The target is Sm protein F from Mesangiospermae.

Target sequence: MSIPVNPKPFLNNLTGKTVVVKLKWGMEYKGFLVSVDSYMNLQLANTEEYIDGQFTGSLGEILIRCNNVLYLRGVPEDEEIEDVERE

Starting antibody Fv, with its heavy (H:) and light (L:) chains each numbered sequentially: VH: QVQLVESGPALVKPTQTLTLTCSFSGFSLDTENVWASWIRQPPGKALEWLALILFNDRKFYSSSLKTRLTISKDTSKSQVVLTMTNMDPVDTATYYCARLKLDQFLSYIDDFLWGRGTLVTVSS VL: QPVLTQPPSASGTPGQRVTISCSGSSSNIGSSGVSWYQQVPGTAPKLLIYGNNKRSSGVPDRFSGSKSATSASLAISGLQSEDEADYYCAALDFSKGLRLVFGGGTKLTVL

The predicted pose of the binder on its target:
Amino acid sequence: MSIPVNPKPFLNNLTGKTVVVKLKWGMEYKGFLVSVDSYMNLQLANTEEYIDGQFTGSLGEILIRCNNVLYLRGVPEDEEIEDVERE
Amino acid sequence: QVQLVESGPALVKPTQTLTLTCSFSGFSLDTENVWASWIRQPPGKALEWLALILFNDRKFYSSSLKTRLTISKDTSKSQVVLTMTNMDPVDTATYYCARLKLDQFLSYIDDFLWGRGTLVTVSS
Amino acid sequence: QPVLTQPPSASGTPGQRVTISCSGSSSNIGSSGVSWYQQVPGTAPKLLIYGNNKRSSGVPDRFSGSKSATSASLAISGLQSEDEADYYCAALDFSKGLRLVFGGGTKLTVL
Repeated sequence: MSIPVNPKPFLNNLTGKTVVVKLKWGMEYKGFLVSVDSYMNLQLANTEEYIDGQFTGSLGEILIRCNNVLYLRGVPEDEEIEDVERE
Repeated sequence: QVQLVESGPALVKPTQTLTLTCSFSGFSLDTENVWASWIRQPPGKALEWLALILFNDRKFYSSSLKTRLTISKDTSKSQVVLTMTNMDPVDTATYYCARLKLDQFLSYIDDFLWGRGTLVTVSS
Repeated sequence: QPVLTQPPSASGTPGQRVTISCSGSSSNIGSSGVSWYQQVPGTAPKLLIYGNNKRSSGVPDRFSGSKSATSASLAISGLQSEDEADYYCAALDFSKGLRLVFGGGTKLTVL
């Protein structure tokens, strides 16, 4: 689930779902993927930040530049995401 | 020129299924920042959101009406369709289709184009 | 009840400034931009303000919007008789998947 290849179809499939975005810098963001631009930048809403598996804050709306992304994955809409994120 | 036009029956009997079609021109529902929605307004009452369909065909519904609603689109016919089952006199309303455009950098509705609406009366 | 709360009515005289409030939550106004719609009776609504404070094309600059935390406000300065209409706020809500939520509407009367 890295983004080093043309990921546009994969990202379009995830639009409208809650995702977890892991940055190259170690932070993770869980939020609703609202849109993806032509440069693969990600618009998230209702976003939470996690550092070393620990919740560190609610950020609301954020834009994540594609060059910072290590990987991205979808999560079930109404599932217990906490089990995945605690790991 | 961007246009949305609702079509369907003006009169529906209780228990029947309502099917409304929104025909659009001047834009594509495959565009990634373009979503379509249905909203209704009972006479003299507030706007009530019904359903939303994203460019990738992902769908969302009003929680109170979810079991009665189906939204779909046909990009090749430039149409969005709403089906609502088991109609009741309380469902009498003007039904609007709408096109939403999203700001690519923020979670904002950047544009919201309404159809002219179609009145649906539910009566014996 | 509507997810977004507006006063049911407002009034002013020509030339005055009127404000209409919209109260929401962290899952809607706190997480997304607010839009405002004007509906003249017997017509479809039209977009007035988007992105909290940006005017739609053709909207006079006497209409302005603002947002603070989980609340928003529409202001109409230099009130005119043609401003008599219903006004709705709206936002995306992310608390239970995705929803488009409207306020209950405010009937503005120009006296």

All structures and binding effects described here, however plausible, were computed rather than measured.

## H:L106E

In CDR-H3, H:L106 made a backbone hydrogen bond to the target's Q43 (unprefixed residues are the target's throughout). With glutamate there, predicted binding was unchanged, and the starting design remained the template. H:E106 only grazed Q43 and E61. Backbone bonds from H:Q104 to S35 and L:S32 to E61 disappeared, while H:S107 gained one to E61, suggesting that these contacts could be traded at little cost.

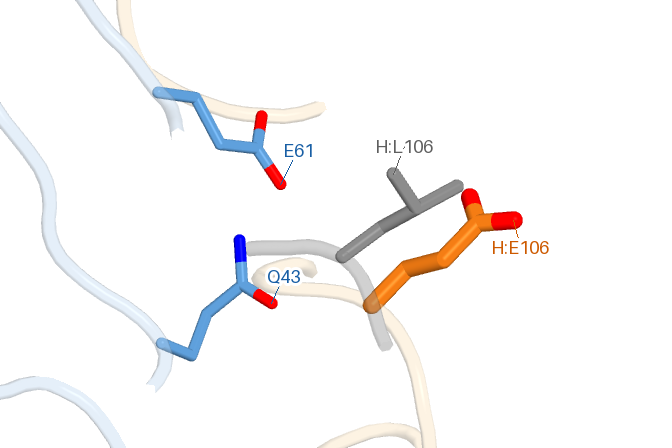
H:L106E beside Q43 and E61, with the old side chain gray, the new one orange and target residues blue. Each close-up shows one of several predicted models, with close polar atoms joined by dashes; the discussion ignores those that don't recur across predictions.

## H:K101L

H:K101, also in CDR-H3, had no lasting contact with the target. Leucine was predicted to be harmless but brought no gain, and was not kept. It made no steady contact either, and the L:S32 bond to E61 was lost. The positive charge appeared dispensable.

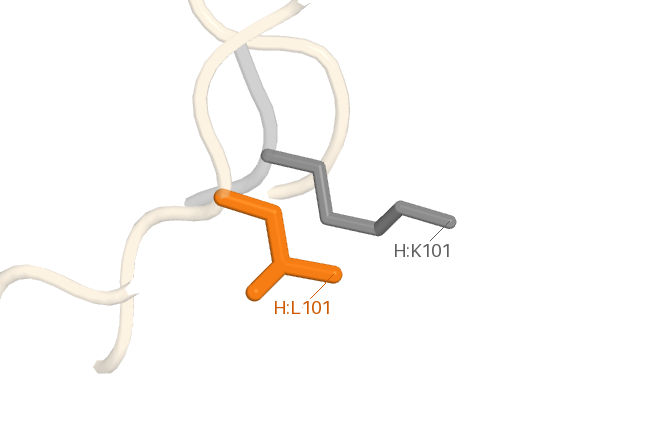
H:K101L, with no target residue near enough to show.

## H:N56L

H:N56 in CDR-H2 hydrogen-bonded to the backbone of N12 and T15, around the end of a target helix. The mutant was a far poorer predicted binder and could not be placed reliably on the target. Leucine is similar in size but lacks the amide, so it probably left those backbone groups without a partner.

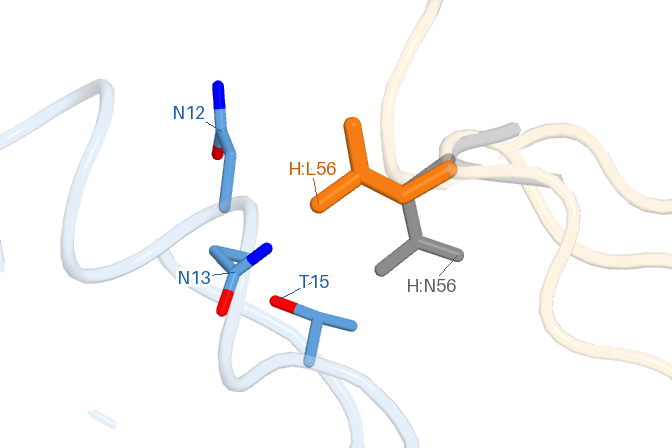
H:N56L laid onto the template's pose, with N12, N13 and T15.

## L:G97A

L:G97 in CDR-L3 only brushed F32. Alanine reduced predicted binding sharply, leaving no trustworthy model of the complex. So faint a contact did not explain the loss. The loop may have needed a backbone conformation that glycine adopts easily, or lacked room for a methyl group.

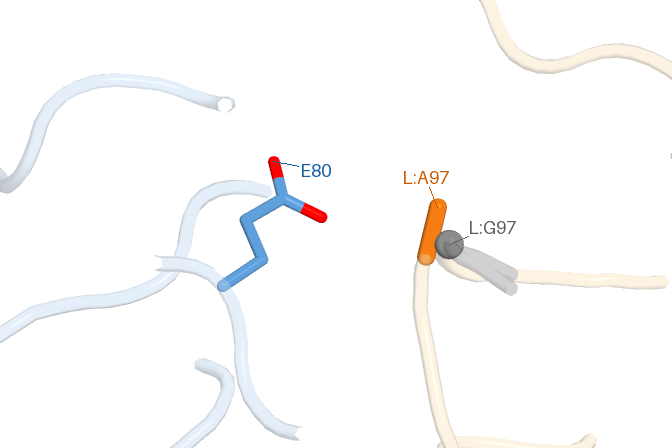
L:G97A with E80.

## H:R58N

H:R58 in CDR-H2 hydrogen-bonded to the backbone of N13 and T15 and lay against G16 and K17, despite sharing the lysine's charge. The asparagine mutant was expected to be a much weaker binder. Its position on the target was uncertain. Asparagine can donate hydrogen bonds, but was probably too short to replace arginine's.

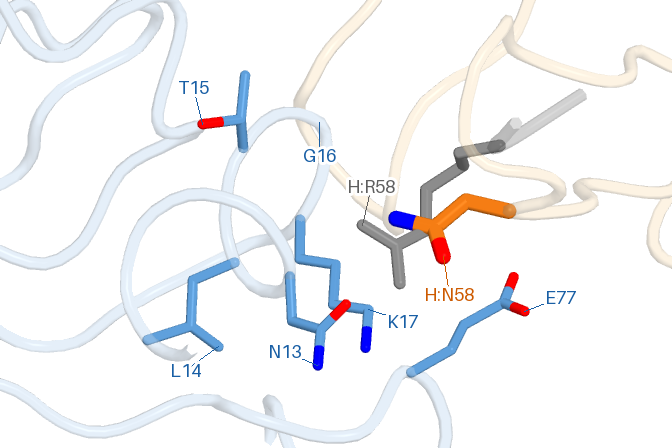
H:R58N with N13 through K17 and E77.

## L:S31F

L:S31 in CDR-L1 sat at the fringe of A45, N46, G60 and E61. Phenylalanine left predicted binding about the same and was not carried forward. The ring rested on V34, Q43, A45 and E61, and the antibody shifted. H:F105 gained a backbone bond to S35, and H:L106 packed against that serine. However, hydrogen bonds from H:E32 to N12, H:Q104 to S35 and H:L106 to Q43 were lost, plausibly cancelling the benefit.

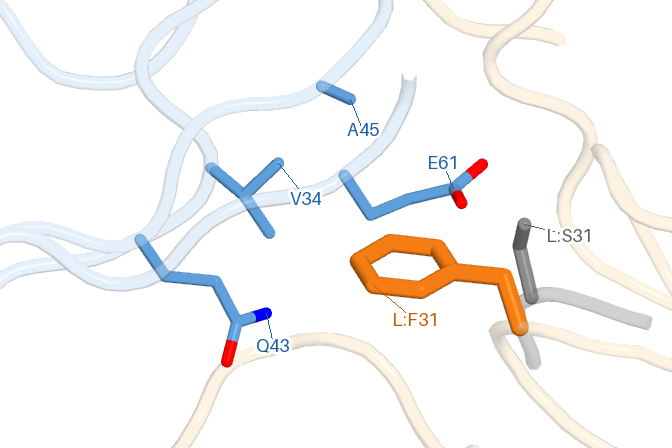
L:S31F with V34, Q43, A45 and E61, the template laid onto the new pose.

## H:R58D

Aspartate reversed the charge of H:R58, which lay near K17 while bonding to the N13 and T15 backbone. This was predicted to be very harmful, and no dependable binding mode emerged. Any attraction to K17 apparently could not compensate for a short side chain unable to donate hydrogen bonds.

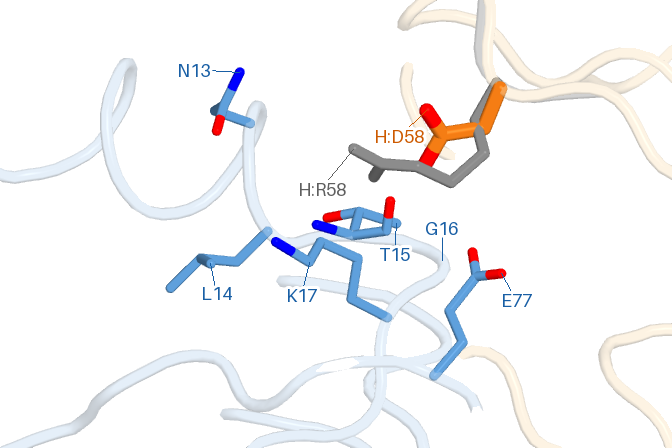
H:R58D laid onto the template's pose, with N13 through K17 and E77.

## H:R58L

Leucine offered a nonpolar replacement for H:R58, which combined backbone recognition with packing on G16 and K17. The mutant was predicted to bind far worse, again without a reliable placement. Polar, acidic and hydrophobic replacements had all fared badly, suggesting that arginine's reach and hydrogen-bond donors together outweighed any repulsion from K17.

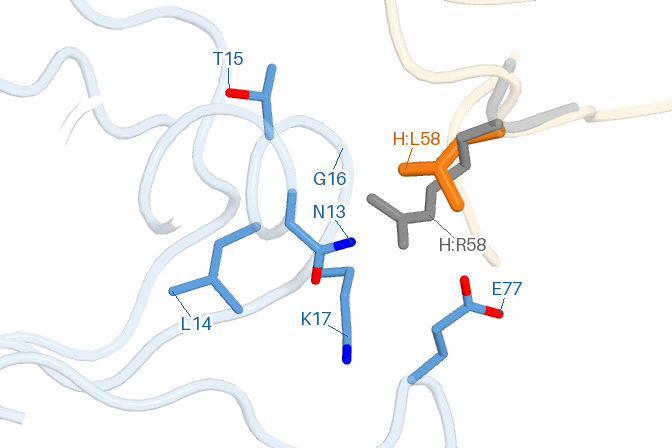
H:R58L laid onto the template's pose, with N13 through K17 and E77.

## H:F55E

The ring of H:F55 in CDR-H2 lay against N12 and T15. Predicted binding was greatly reduced with glutamate, and the complex could not be modelled with confidence. Although both target residues are polar, they seemed to need a broad nonpolar cover, perhaps one that also sheltered the neighboring hydrogen bonds.

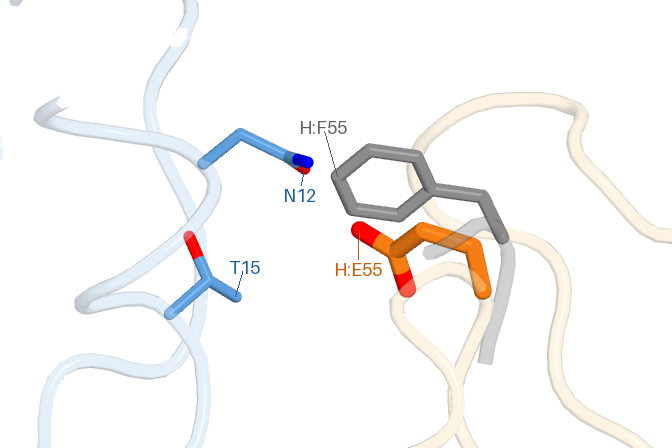
H:F55E with N12 and T15.

## H:Q104L

H:Q104 in CDR-H3 bonded to S35 through its own backbone. The leucine mutant was neither a better nor a poorer predicted binder, so the template stood. H:L104 merely skimmed S35, D37 and Q43, while H:Y108 came to rest on E61. The glutamine side chain appeared to contribute little in this pose.

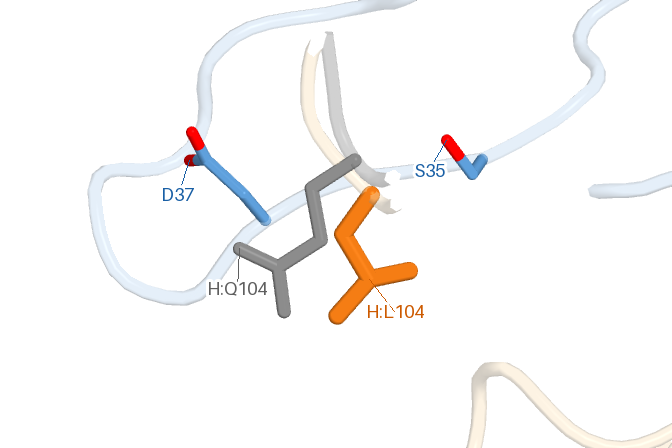
H:Q104L with S35 and D37.

## L:L98D

L:L98 in CDR-L3 packed against F32, on a target strand also contacted by H:F60 and L:F94. Aspartate was expected to make a far weaker binder. No credible pose was found, probably because a small, charged side chain disrupted this hydrophobic cluster.

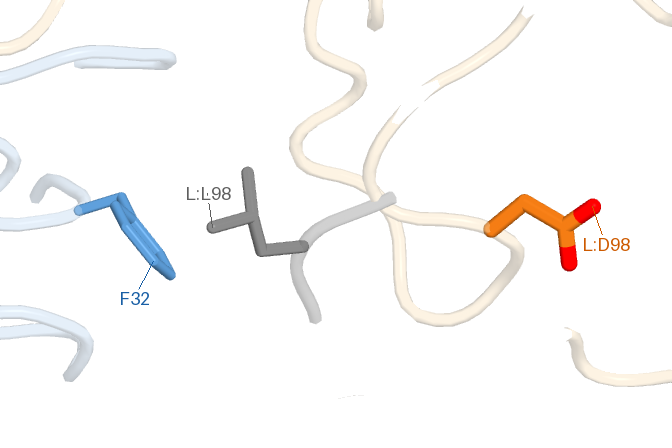
L:L98D laid onto the template's pose, with F32.

## H:I109Q

H:I109 in CDR-H3 made no steady target contact. Glutamine improved predicted binding, and this mutant became the template. H:Q109 had no steady contact either, but the antibody shifted. H:N33 now packed on S35 and bonded to the V36 backbone, and H:L54 met T15. The backbone bonds from H:Q104 to S35, H:L106 to Q43 and L:S32 to E61 were lost. The benefit was presumably indirect, perhaps through a change in the loop's preferred shape.

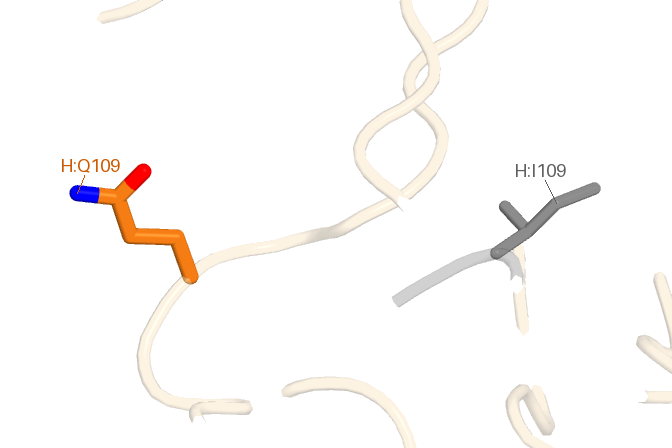
H:I109Q, with the previous template laid onto the new pose and no target residue near enough to show.

## H:Y108G

The adjacent H:Y108 likewise lacked a steady target contact in the template. The glycine mutant was a better predicted binder and became the new template, carrying H:Y108G/H:I109Q. Glycine added no contact, and the contacts did not explain the gain. Less bulk or more backbone freedom may have helped CDR-H3 settle.

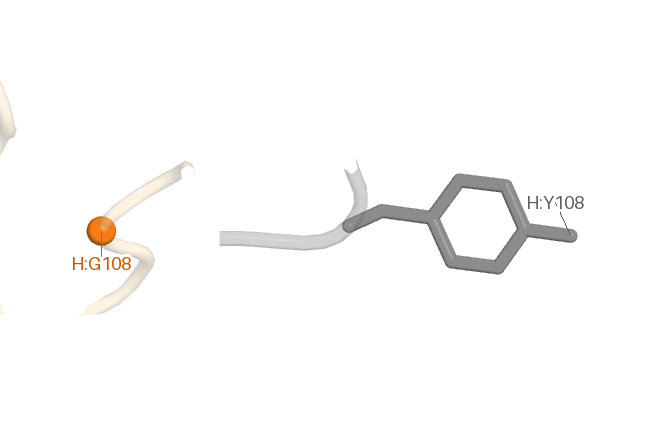
H:Y108G, with the previous template laid onto the new pose and no target residue near enough to show.

## L:S26M

L:S26 in CDR-L1 did not engage the target consistently. With methionine the antibody was predicted to bind worse, and the substitution was dropped. L:M26 just reached N46, L59 and G60. L:S31 gained contacts with A45 and the N46 backbone, and L:F94 with V34, but H:N33 lost S35 and V36, and H:L54 lost T15. The light-chain gains seemed not to repay the heavy-chain losses.

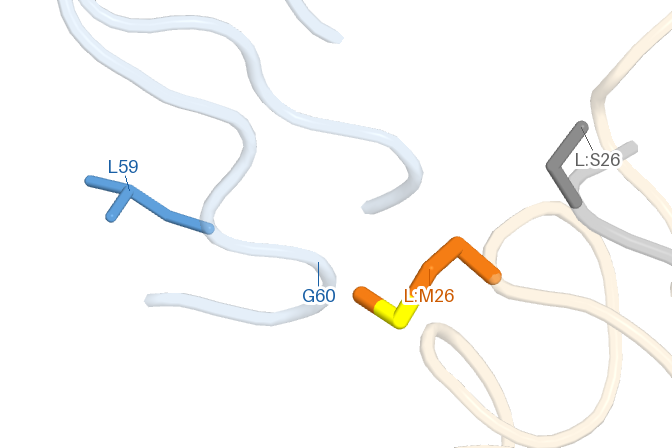
L:S26M with L59 and G60.

## L:L98A

Alanine shortened L:L98, which lay against F32, while keeping it nonpolar. Predicted binding was reduced, and leucine stayed. L:A98 still touched F32, and new contacts joined H:W35 to V34, H:Q104 to D37 and L:S31 to N46. However, H:E32 no longer packed on N12, and H:N33 lost S35 and V36. Together with the larger penalty for aspartate, this suggested that the position needed both hydrophobicity and bulk.

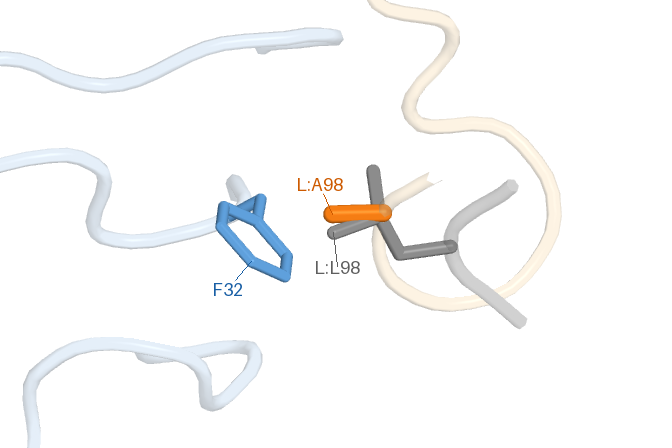
L:L98A with F32.

## L:G30A

L:G30 in CDR-L1 made only glancing contact with G60. Alanine was predicted to be helpful and was kept. L:A30 itself only grazed G60 and E61, but H:W35 now packed on V34 and bonded to its backbone, and H:F60 reached G16. Alanine may have stiffened the loop and subtly changed how the antibody sat.

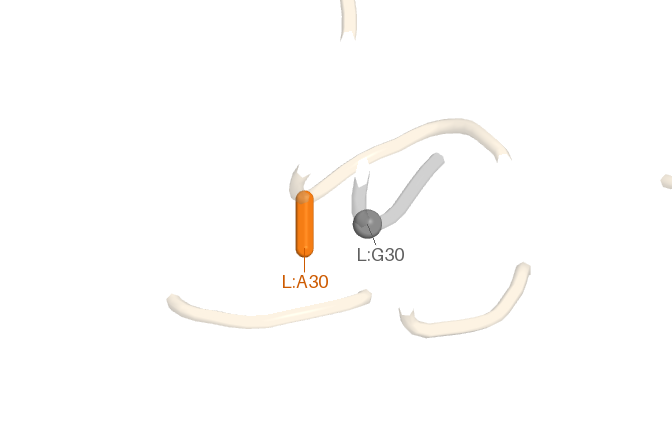
L:G30A, with no target residue near enough to show.

## The resulting design

The best design carried H:Y108G/H:I109Q/L:G30A and was a far better predicted binder than the start, with a confidently modelled interface.

Final sequence: VH: QVQLVESGPALVKPTQTLTLTCSFSGFSLDTENVWASWIRQPPGKALEWLALILFNDRKFYSSSLKTRLTISKDTSKSQVVLTMTNMDPVDTATYYCARLKLDQFLSGQDDFLWGRGTLVTVSS VL: QPVLTQPPSASGTPGQRVTISCSGSSSNIASSGVSWYQQVPGTAPKLLIYGNNKRSSGVPDRFSGSKSATSASLAISGLQSEDEADYYCAALDFSKGLRLVFGGGTKLTVL

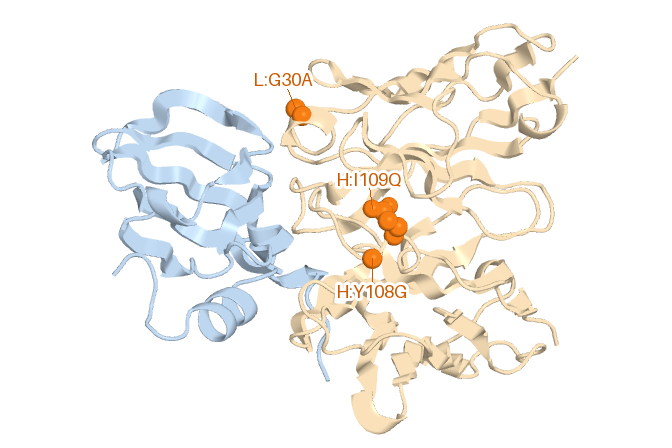
The final complex, with the target pale blue, the antibody pale orange and the substituted side chains as orange spheres.

## What the target favors

The predictions favored preserving the CDR-H2 contacts along N12 to K17: an aromatic ring at H:55, a short amide at H:56 and arginine's long hydrogen-bond donor at H:58. They also favored a hydrophobic cluster around F32, finally made up of H:W35, H:F60, L:F94 and L:L98, with glycine retained at L:97. Shortening H:R58, removing the H:N56 amide, adding acid at H:55 or L:98, and trimming L:L98 were all predicted to be costly.

Other contacts in the final model included H:E32 pairing with K8, H:N33 bonding to the V36 backbone, and H:F105 lying across S35 to D37, N41, Q43 and L63. E61 drew hydrogen bonds from H:Q104, L:G33 and L:N52, and a salt bridge from L:K67. Apart from H:Q104, these residues were not varied, so their individual importance remained untested.

Larger hydrophobic residues at L:26 and L:31 brought no predicted gain. The predictions instead favored keeping the anchors intact and adjusting loop positions with little direct contact: glycine at H:108, glutamine at H:109 and alanine at L:30.